# Side-chain edits in a minibinder against a Stappiaceae DNA-binding domain protein

The target is a DNA-binding domain-containing protein from Stappiaceae, and the sequence used may be one domain of it.

Target sequence: MESTRTPTEQSRLSPSSDHFTAYDAAHFSTYMQLLTFASDHASIDEMAQAVFGIDPATDPAHARQMVEAHLKRANWLLASGYKELFREAV

The starting design, a 92-residue minibinder: MDEELLDILEYLRERLRYAPPEYPGMVLGIMVMALIRAAEDAESPEEVREIEELAEFVRDSLEESAPDLTPEEYRDVSAALRVLYRKIREKQ

This is the structural model for those sequences.
């Protein structure tokens, strides 16, 4: 059973999704901000607050979940997902 | 520089030059993030120079593509470019 924690701006990111989705297009700014902060060694708590406006002292599990899920997806875009941005697969 | 990373950057640069992508802001963003990782790993002045040339290409492409970007995309790519130039300067 998957988690259904659904903030207004988020739908679930499937770990088995190998394709670029409308959710990814809508969250590109989120991915860029996370990747930029991560390259400057920001903590998960700093990223949660700066990117999602989540107070990690009040809701630490939500902060971690949001940062880790979106950062994992952003890293997939860097590794392979970028190829779908041109619609020239195959 | 990693050969896989270089191939990706050359592919994306060529596509941007001759065929507008469906998502130009994301392509530019991905190029900058790949360049940041390359800059962190660069070991020779030749590698740094290649990364700087690609950074300039992305900067020029960002300005050329600006009408097709959202304000958020422009802001995000610009911020990542500033980080990239800082890392290049640290290696020079």
């Amino acid at each position: 059973m998957e988690s259904t924690r659904t903030p207004t701006e988020q739908s679930r990111l499937s770990p088995s999704s190998d394709h670029f989705t409308a959710y990814d297009a809508a969250h590109f700014s989120t991915y860029m901000q996370l990747l930029t902060f991560a390259s400057d060694h920001a903590s998960i708590d700093e990223m949660a607050q700066a990117v999602f406006g989540i107070d990690p002292a009040t809701d630490p599990a939500h902060a971690r979940q949001m940062v880790e899920a979106h950062l994992k997806r952003a890293n997939w875009l860097l590794a392979s997902g970028y190829k779908e941005l041109f619609r020239e697969a195959v | 520089m990693d050969e896989e990373l270089l191939d990706i950057l050359e592919y994306l640069r060529e596509r941007l030059r001759y065929a507008p992508p469906e998502y130009p802001g994301m392509v530019l963003g991905i190029m900058v993030m790949a360049l940041i990782r390359a800059a962190e790993d660069a070991e020779s002045p030749e590698e740094v120079r290649e990364i700087e040339e690609l950074a300039e290409f992305v900067r020029d492409s960002l300005e050329e593509s600006a009408p097709d970007l959202t304000p958020e995309e422009y802001r995000d790519v610009s911020a990542a470019l500033r980080v990239l130039y800082r890392k290049i300067r640290e290696k020079q």

The site is mostly helical. It combines hydrophobic target residues (Phe28, Met32, Leu35, Leu78, Tyr82, Leu85 and the loop residue Phe86) with polar ones (Ser29, Thr36, Ser39, Asp40 and Asn75). All structures and binding outcomes here are computed, not measured.

Every edit is in the binder. Each trial is compared with the parent, the best design up to that point.

## Trial 1: Y11V and M26L

Tyr11 in helix 1 rests against target Phe86, and Met26 in helix 2 against target Phe20, Ala25, Phe28 and Leu85. The variant is predicted to bind more weakly. Val11 has no lasting contact, Leu26 loses Ala25, and binder Pro21 also leaves Phe86. Thinner cover over Phe86 may be the cost, though either edit could be responsible.

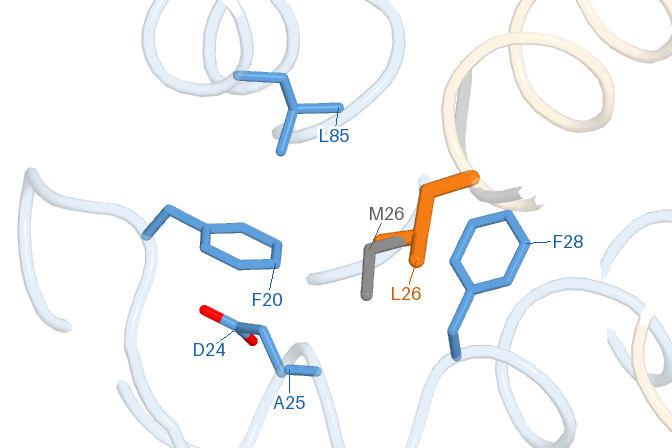
M26L near target Phe20, Ala25, Phe28 and Leu85, with the old side chain gray, the new one orange and target residues blue. These views use one predicted model apiece and draw its polar contacts as dashes; only those that persist from model to model count as bonds in the text.

## Trial 2: E73Y and R86I

In helix 4, Glu73 has no stable partner, while Arg86 forms a salt bridge with target Asp40. The predicted effect is negative. Tyr73 reaches target Phe28 and Met32, but Ile86 makes no lasting contact. Binder Arg15, Pro21 and Asp76 also lose contacts, so the new ring may unsettle the wider fit.

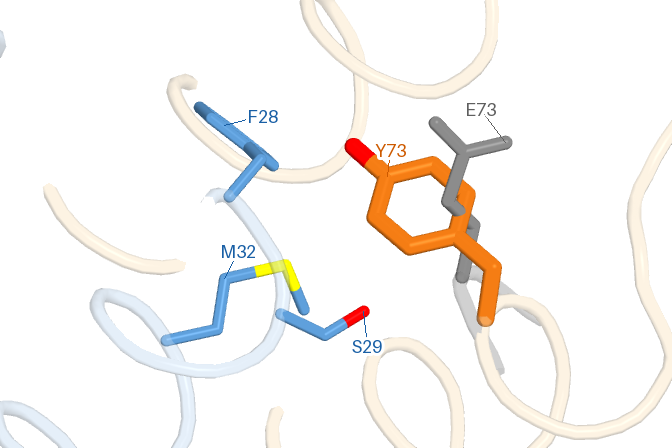
E73Y beside target Phe28, Ser29 and Met32.

## Trial 3: I8V and M33Y

Ile8 touches target Tyr82, and Met33 in helix 2 lies against target Met32, Leu35 and Leu78. The modelled interaction gets weaker. Val8 still meets Tyr82, while Tyr33 keeps methionine's partners and adds hydrogen bonds to target Thr36 and the Met32 backbone. These contacts do not explain the decline, although the ring may be too bulky here.

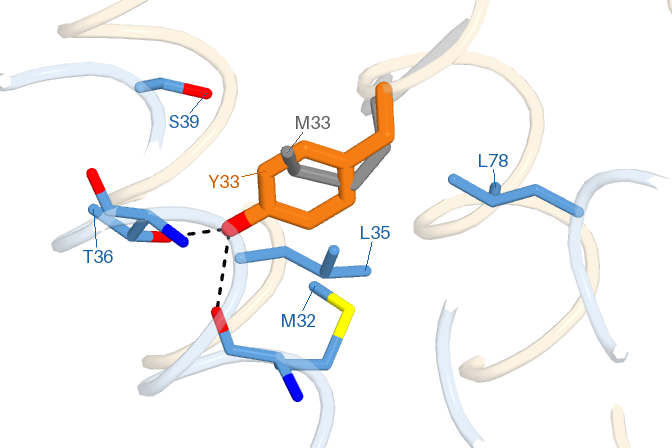
M33Y among target Met32, Leu35, Thr36 and Leu78.

## Trial 4: M26R

Met26 sits against target Phe20, Ala25, Phe28 and Leu85. With arginine, the design is predicted to bind more tightly and becomes the parent. Arg26 retains only Phe28, and binder Glu22 loses its salt bridge with target Arg87, so the contacts do not account for the gain. Arginine's long chain can lie against an aromatic ring while leaving its charge in water, which may suit this spot.

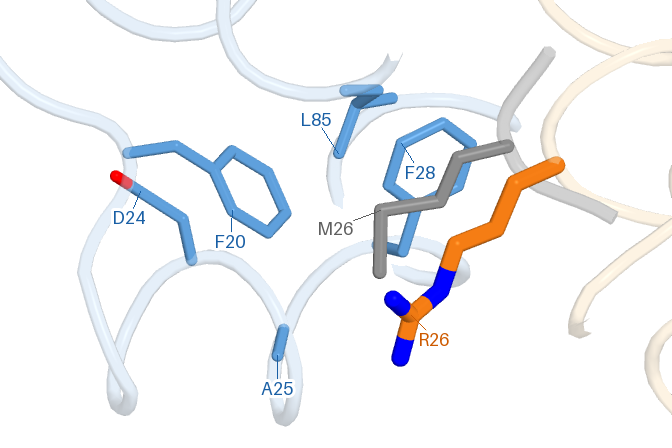
M26R near target Phe20, Asp24, Phe28 and Leu85.

## Trial 5: M33H and V83H

Met33 contacts target Met32, Leu35 and Leu78, and Val83 contacts target Asp40. Predicted binding is essentially unchanged, and the parent stays. His33 gives up Met32 but hydrogen-bonds to target Thr36, and His83 hydrogen-bonds to target Ser39. The new bonds may only repay the cost of taking polar groups out of water.

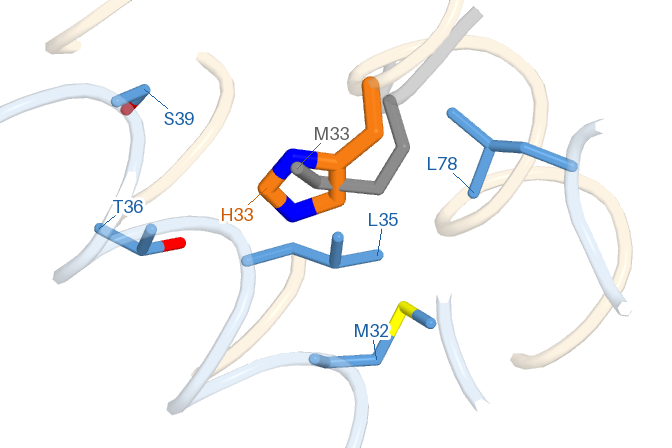
M33H among target Met32, Leu35, Thr36 and Leu78.

## Trial 6: R37I and E72L

Arg37 hydrogen-bonds to target Asn75, and Glu72 to target Ser29. The predicted effect is strongly negative. Ile37 only grazes target Leu78, and Leu72 scarcely reaches Ser29. Neither hydrocarbon side chain can form a hydrogen bond, which probably matters, but their shares of the loss cannot be separated.

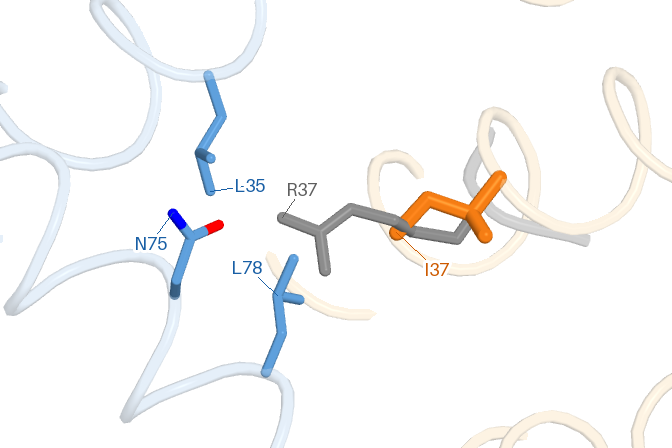
R37I near target Leu35, Asn75 and Leu78.

## Trial 7: Y23N

Tyr23, in a binder loop, has no consistent target contact in this parent. The predicted effect is neutral, and the edit is not kept. Asn23 also stays clear of the target. Binder Glu72 loses its hydrogen bond to target Ser29 at no evident cost, hinting that Arg37 is the more important residue in trial 6.

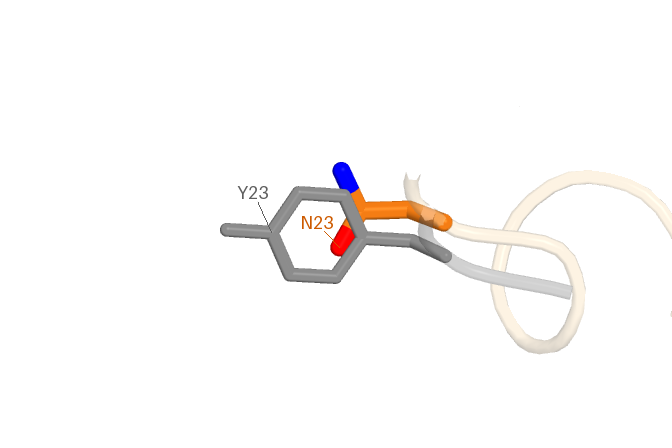
Y23N, with no target residue near enough to be drawn.

## Trial 8: I30E and A79H

Ile30 in helix 2 nestles among target Phe28, Leu78 and Tyr82, while Ala79 just brushes target Thr36. The modelled interaction gets much weaker. The variant cannot be placed reliably on the target, so its contacts are unknown. Burying a carboxylate among hydrophobic residues is a likely cause, though crowding by His79 could contribute.

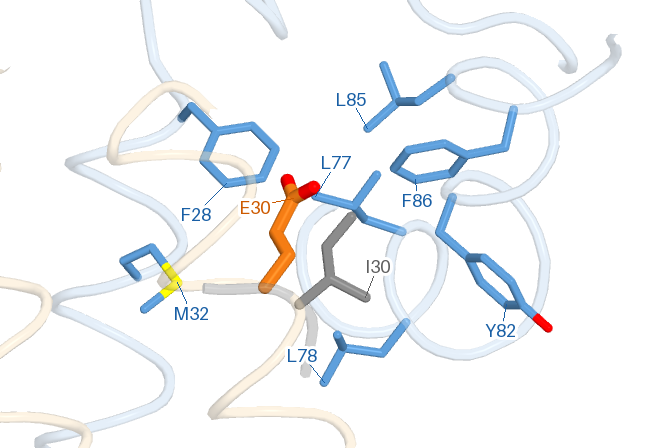
I30E, with the variant laid onto the parent's pose, near target Phe28, Met32, Leu78 and Tyr82.

## Trial 9: G29A and M33Q

Gly29 hardly reaches target Met32, and Met33 contacts target Met32, Leu35 and Leu78. The predicted effect is positive, and both edits pass into the new parent. Ala29 now presses against Met32, as does binder Ile30. Gln33 keeps Leu35 and Leu78 and hydrogen-bonds to target Thr36. Alanine may fill a small gap and steady the helix, while flexible glutamine may suit a partly polar surface. Neither edit is tested alone.

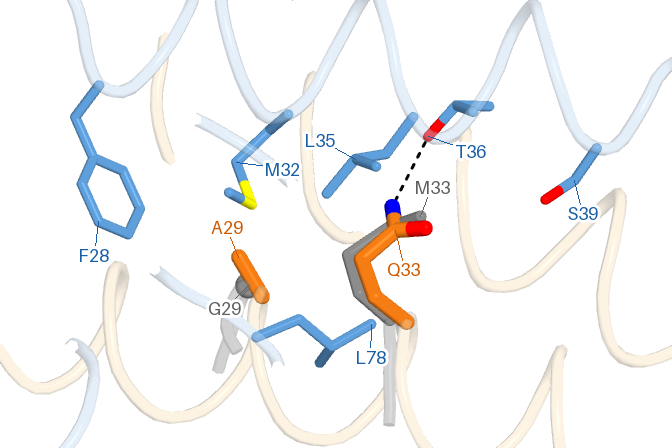
G29A and M33Q facing target Phe28, Met32, Leu35, Thr36 and Leu78.

## Trial 10: Q33F and E40R

Gln33 contacts target Leu35 and Leu78 and hydrogen-bonds to Thr36, while binder Glu40 skims target Ser39. This variant is predicted to bind far more weakly. Phe33 touches target Met32, Leu35, Thr36 and Leu78 but loses the hydrogen bond, and Arg40 finds no regular partner. Binder Leu12, Ile30 and Val83 also lose contacts. As with tyrosine, a large ring may fit poorly, although the charge reversal could share the blame.

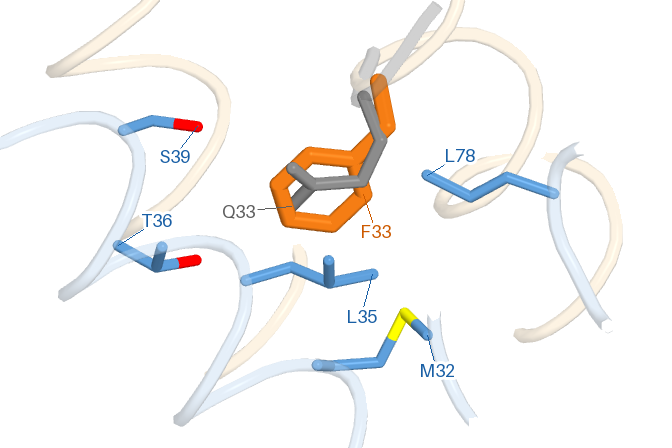
Q33F among target Met32, Leu35, Thr36 and Leu78.

## Trial 11: R15N and Y23N

Arg15 leans on target Phe86, and Tyr23 has no stable contact. The modelled interaction stays about level, so the parent is retained. Asn15 still touches Phe86, and Asn23 remains free. Position 15 apparently does not need a positive charge.

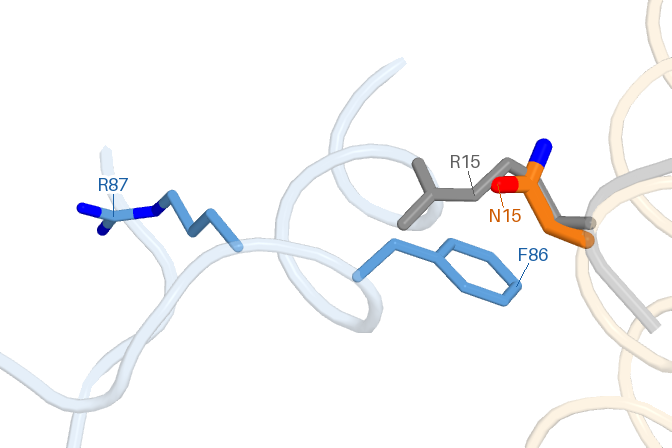
R15N beside target Phe86 and Arg87.

## Trial 12: A38L and L84A

Neither Ala38 nor Leu84 consistently touches the target. Predicted binding holds steady, and the edits are dropped. Leu38 and Ala84 also stay off the interface, which probably explains why their size matters little.

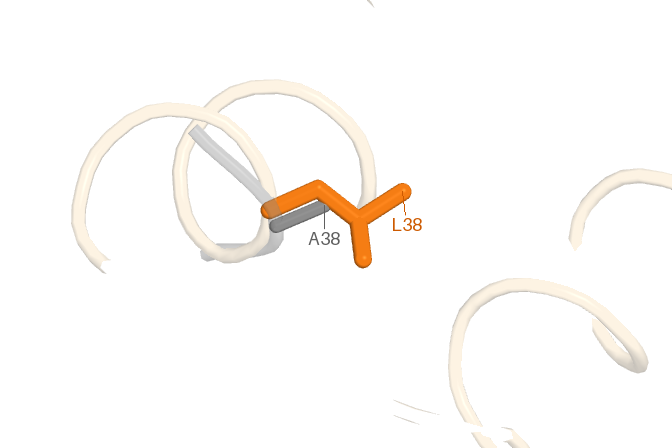
A38L, with no target residue within drawing range.

## Trial 13: Y23N

This edit is now made alone on the parent carrying Ala29 and Gln33, where Tyr23 still lacks a stable partner. The predicted effect is again neutral, and the parent stands. Asn23 makes no lasting contact. As in trial 11, binder Arg26 gains a hydrogen bond to the target Ala25 backbone and binder Val83 reaches target Ser39, both without evident benefit.

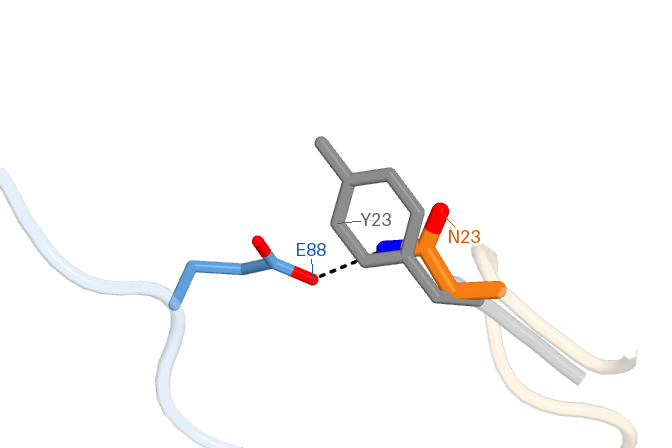
Y23N with target Glu88 nearby.

## Trial 14: I30Q and K87R

Ile30 is surrounded by target Phe28, Met32, Leu77 and Tyr82, and Lys87 hydrogen-bonds to the target Ser39 backbone. The predicted effect is sharply negative, and no trustworthy binding arrangement emerges. Lysine to arginine is a conservative change, so Gln30 is the likelier cause. Together with trial 8, this suggests that the pocket rejects polar groups even when they are uncharged.

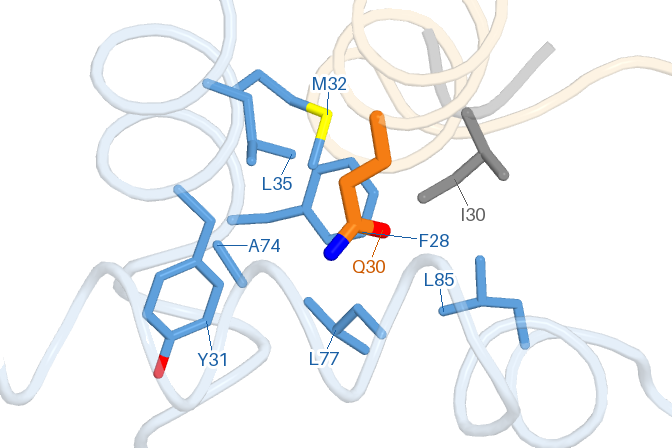
I30Q, with the variant superimposed on the parent's pose, near target Phe28, Met32, Leu77 and Leu85.

## Trial 15: R26M and A34L

Arg26 now lies against target Phe28 and Leu85, and Ala34 lightly touches target Leu78. The variant is predicted to bind about as tightly as the parent and is not adopted. Met26 keeps both partners and Leu34 settles against Leu78, while binder Ile30 trades target Met32 for Leu78. Leu34 may offset the loss of arginine, or arginine may matter less in this parent.

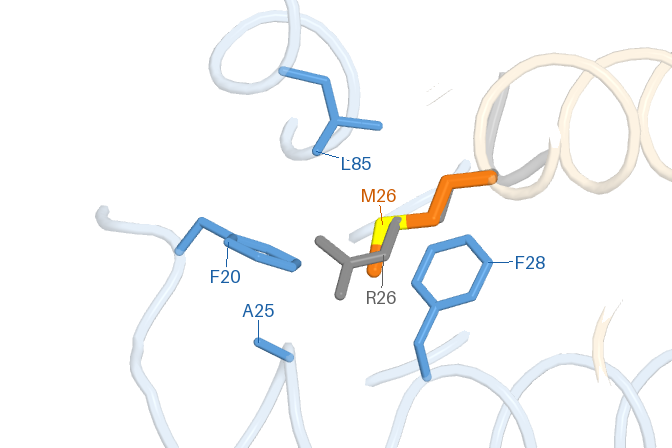
R26M near target Phe20, Ala25, Phe28 and Leu85.

## Trial 16: R86V

Arg86 pairs with target Asp40. The modelled interaction shows no real change, and the parent stays. Val86 makes no lasting contact, so the salt bridge seems dispensable, perhaps because water competes for both charges. This points to E73Y as the likelier source of the decline in trial 2.

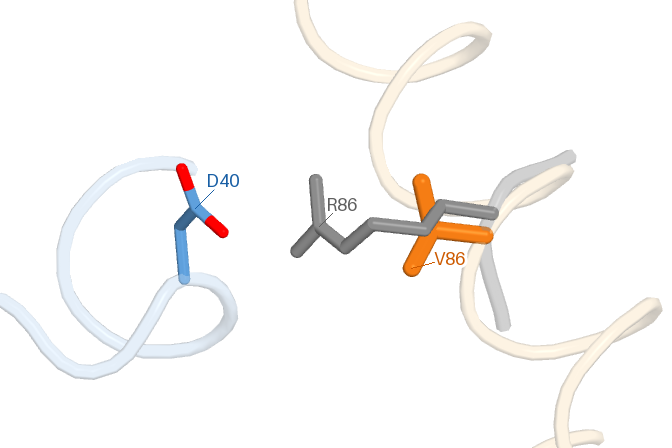
R86V opposite target Asp40.

## Trial 17: I30V and R86L

Ile30 contacts target Phe28, Met32, Leu77 and Tyr82, and Arg86 bridges to target Asp40. The predicted effect is neutral, and neither edit is carried forward. Val30 touches the pocket only lightly, binder Val27 gains target Leu85, and Leu86 has no stable partner. Hydrophobic character seems to matter more at position 30 than an exact fill.

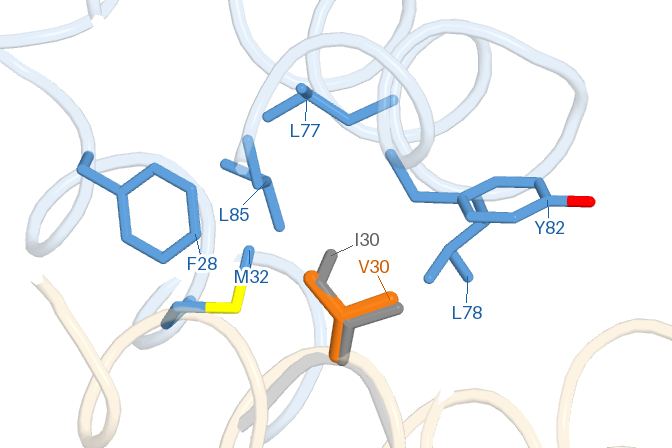
I30V among target Phe28, Met32, Leu78, Tyr82 and Leu85.

## The final design

The best design is the one from trial 9, carrying M26R, G29A and M33Q. It is predicted to bind far more tightly than the starting design, with a confidently modelled interface.

Final sequence: MDEELLDILEYLRERLRYAPPEYPGRVLAIMVQALIRAAEDAESPEEVREIEELAEFVRDSLEESAPDLTPEEYRDVSAALRVLYRKIREKQ

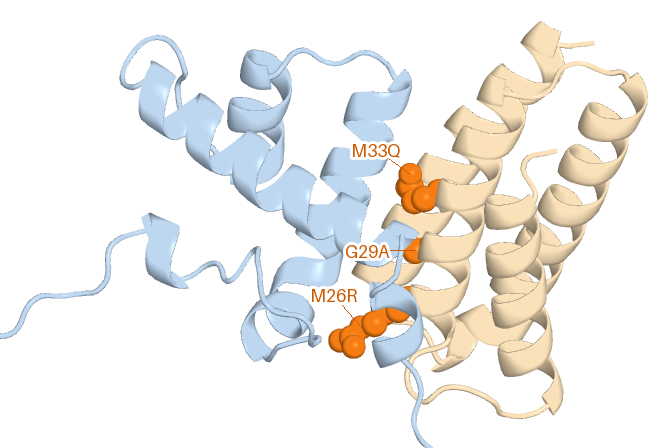
The whole final complex, with the target pale blue, the binder pale orange and side chains that differ from the start as orange spheres.

## What this target wants from a binder

The predictions favor an interface centered on binder helix 2. Position 30 needs a hydrophobic side chain, isoleucine or valine, facing target Phe28, Met32 and Tyr82. Around it, they favor arginine at 26 against target Phe28, and alanine at 29 together with glutamine at 33, which meet target Met32 and Thr36 respectively.

They also favor keeping the polar pair Arg37 and Glu72, especially the arginine's hydrogen bond to target Asn75. Binder Ile8, Tyr11, Leu12, Pro21 and Val27 supply the nonpolar cover over target Tyr82 and Phe86. Binder positions 15, 23, 38, 84 and 86 tolerate the replacements tried.

The changes to avoid, each seen only alongside a second edit, are polar or charged residues at 30, phenylalanine or tyrosine at 33, tyrosine at 73 and, more tentatively, a small side chain at 11. Extra contacts or hydrogen bonds do not in themselves ensure tighter predicted binding.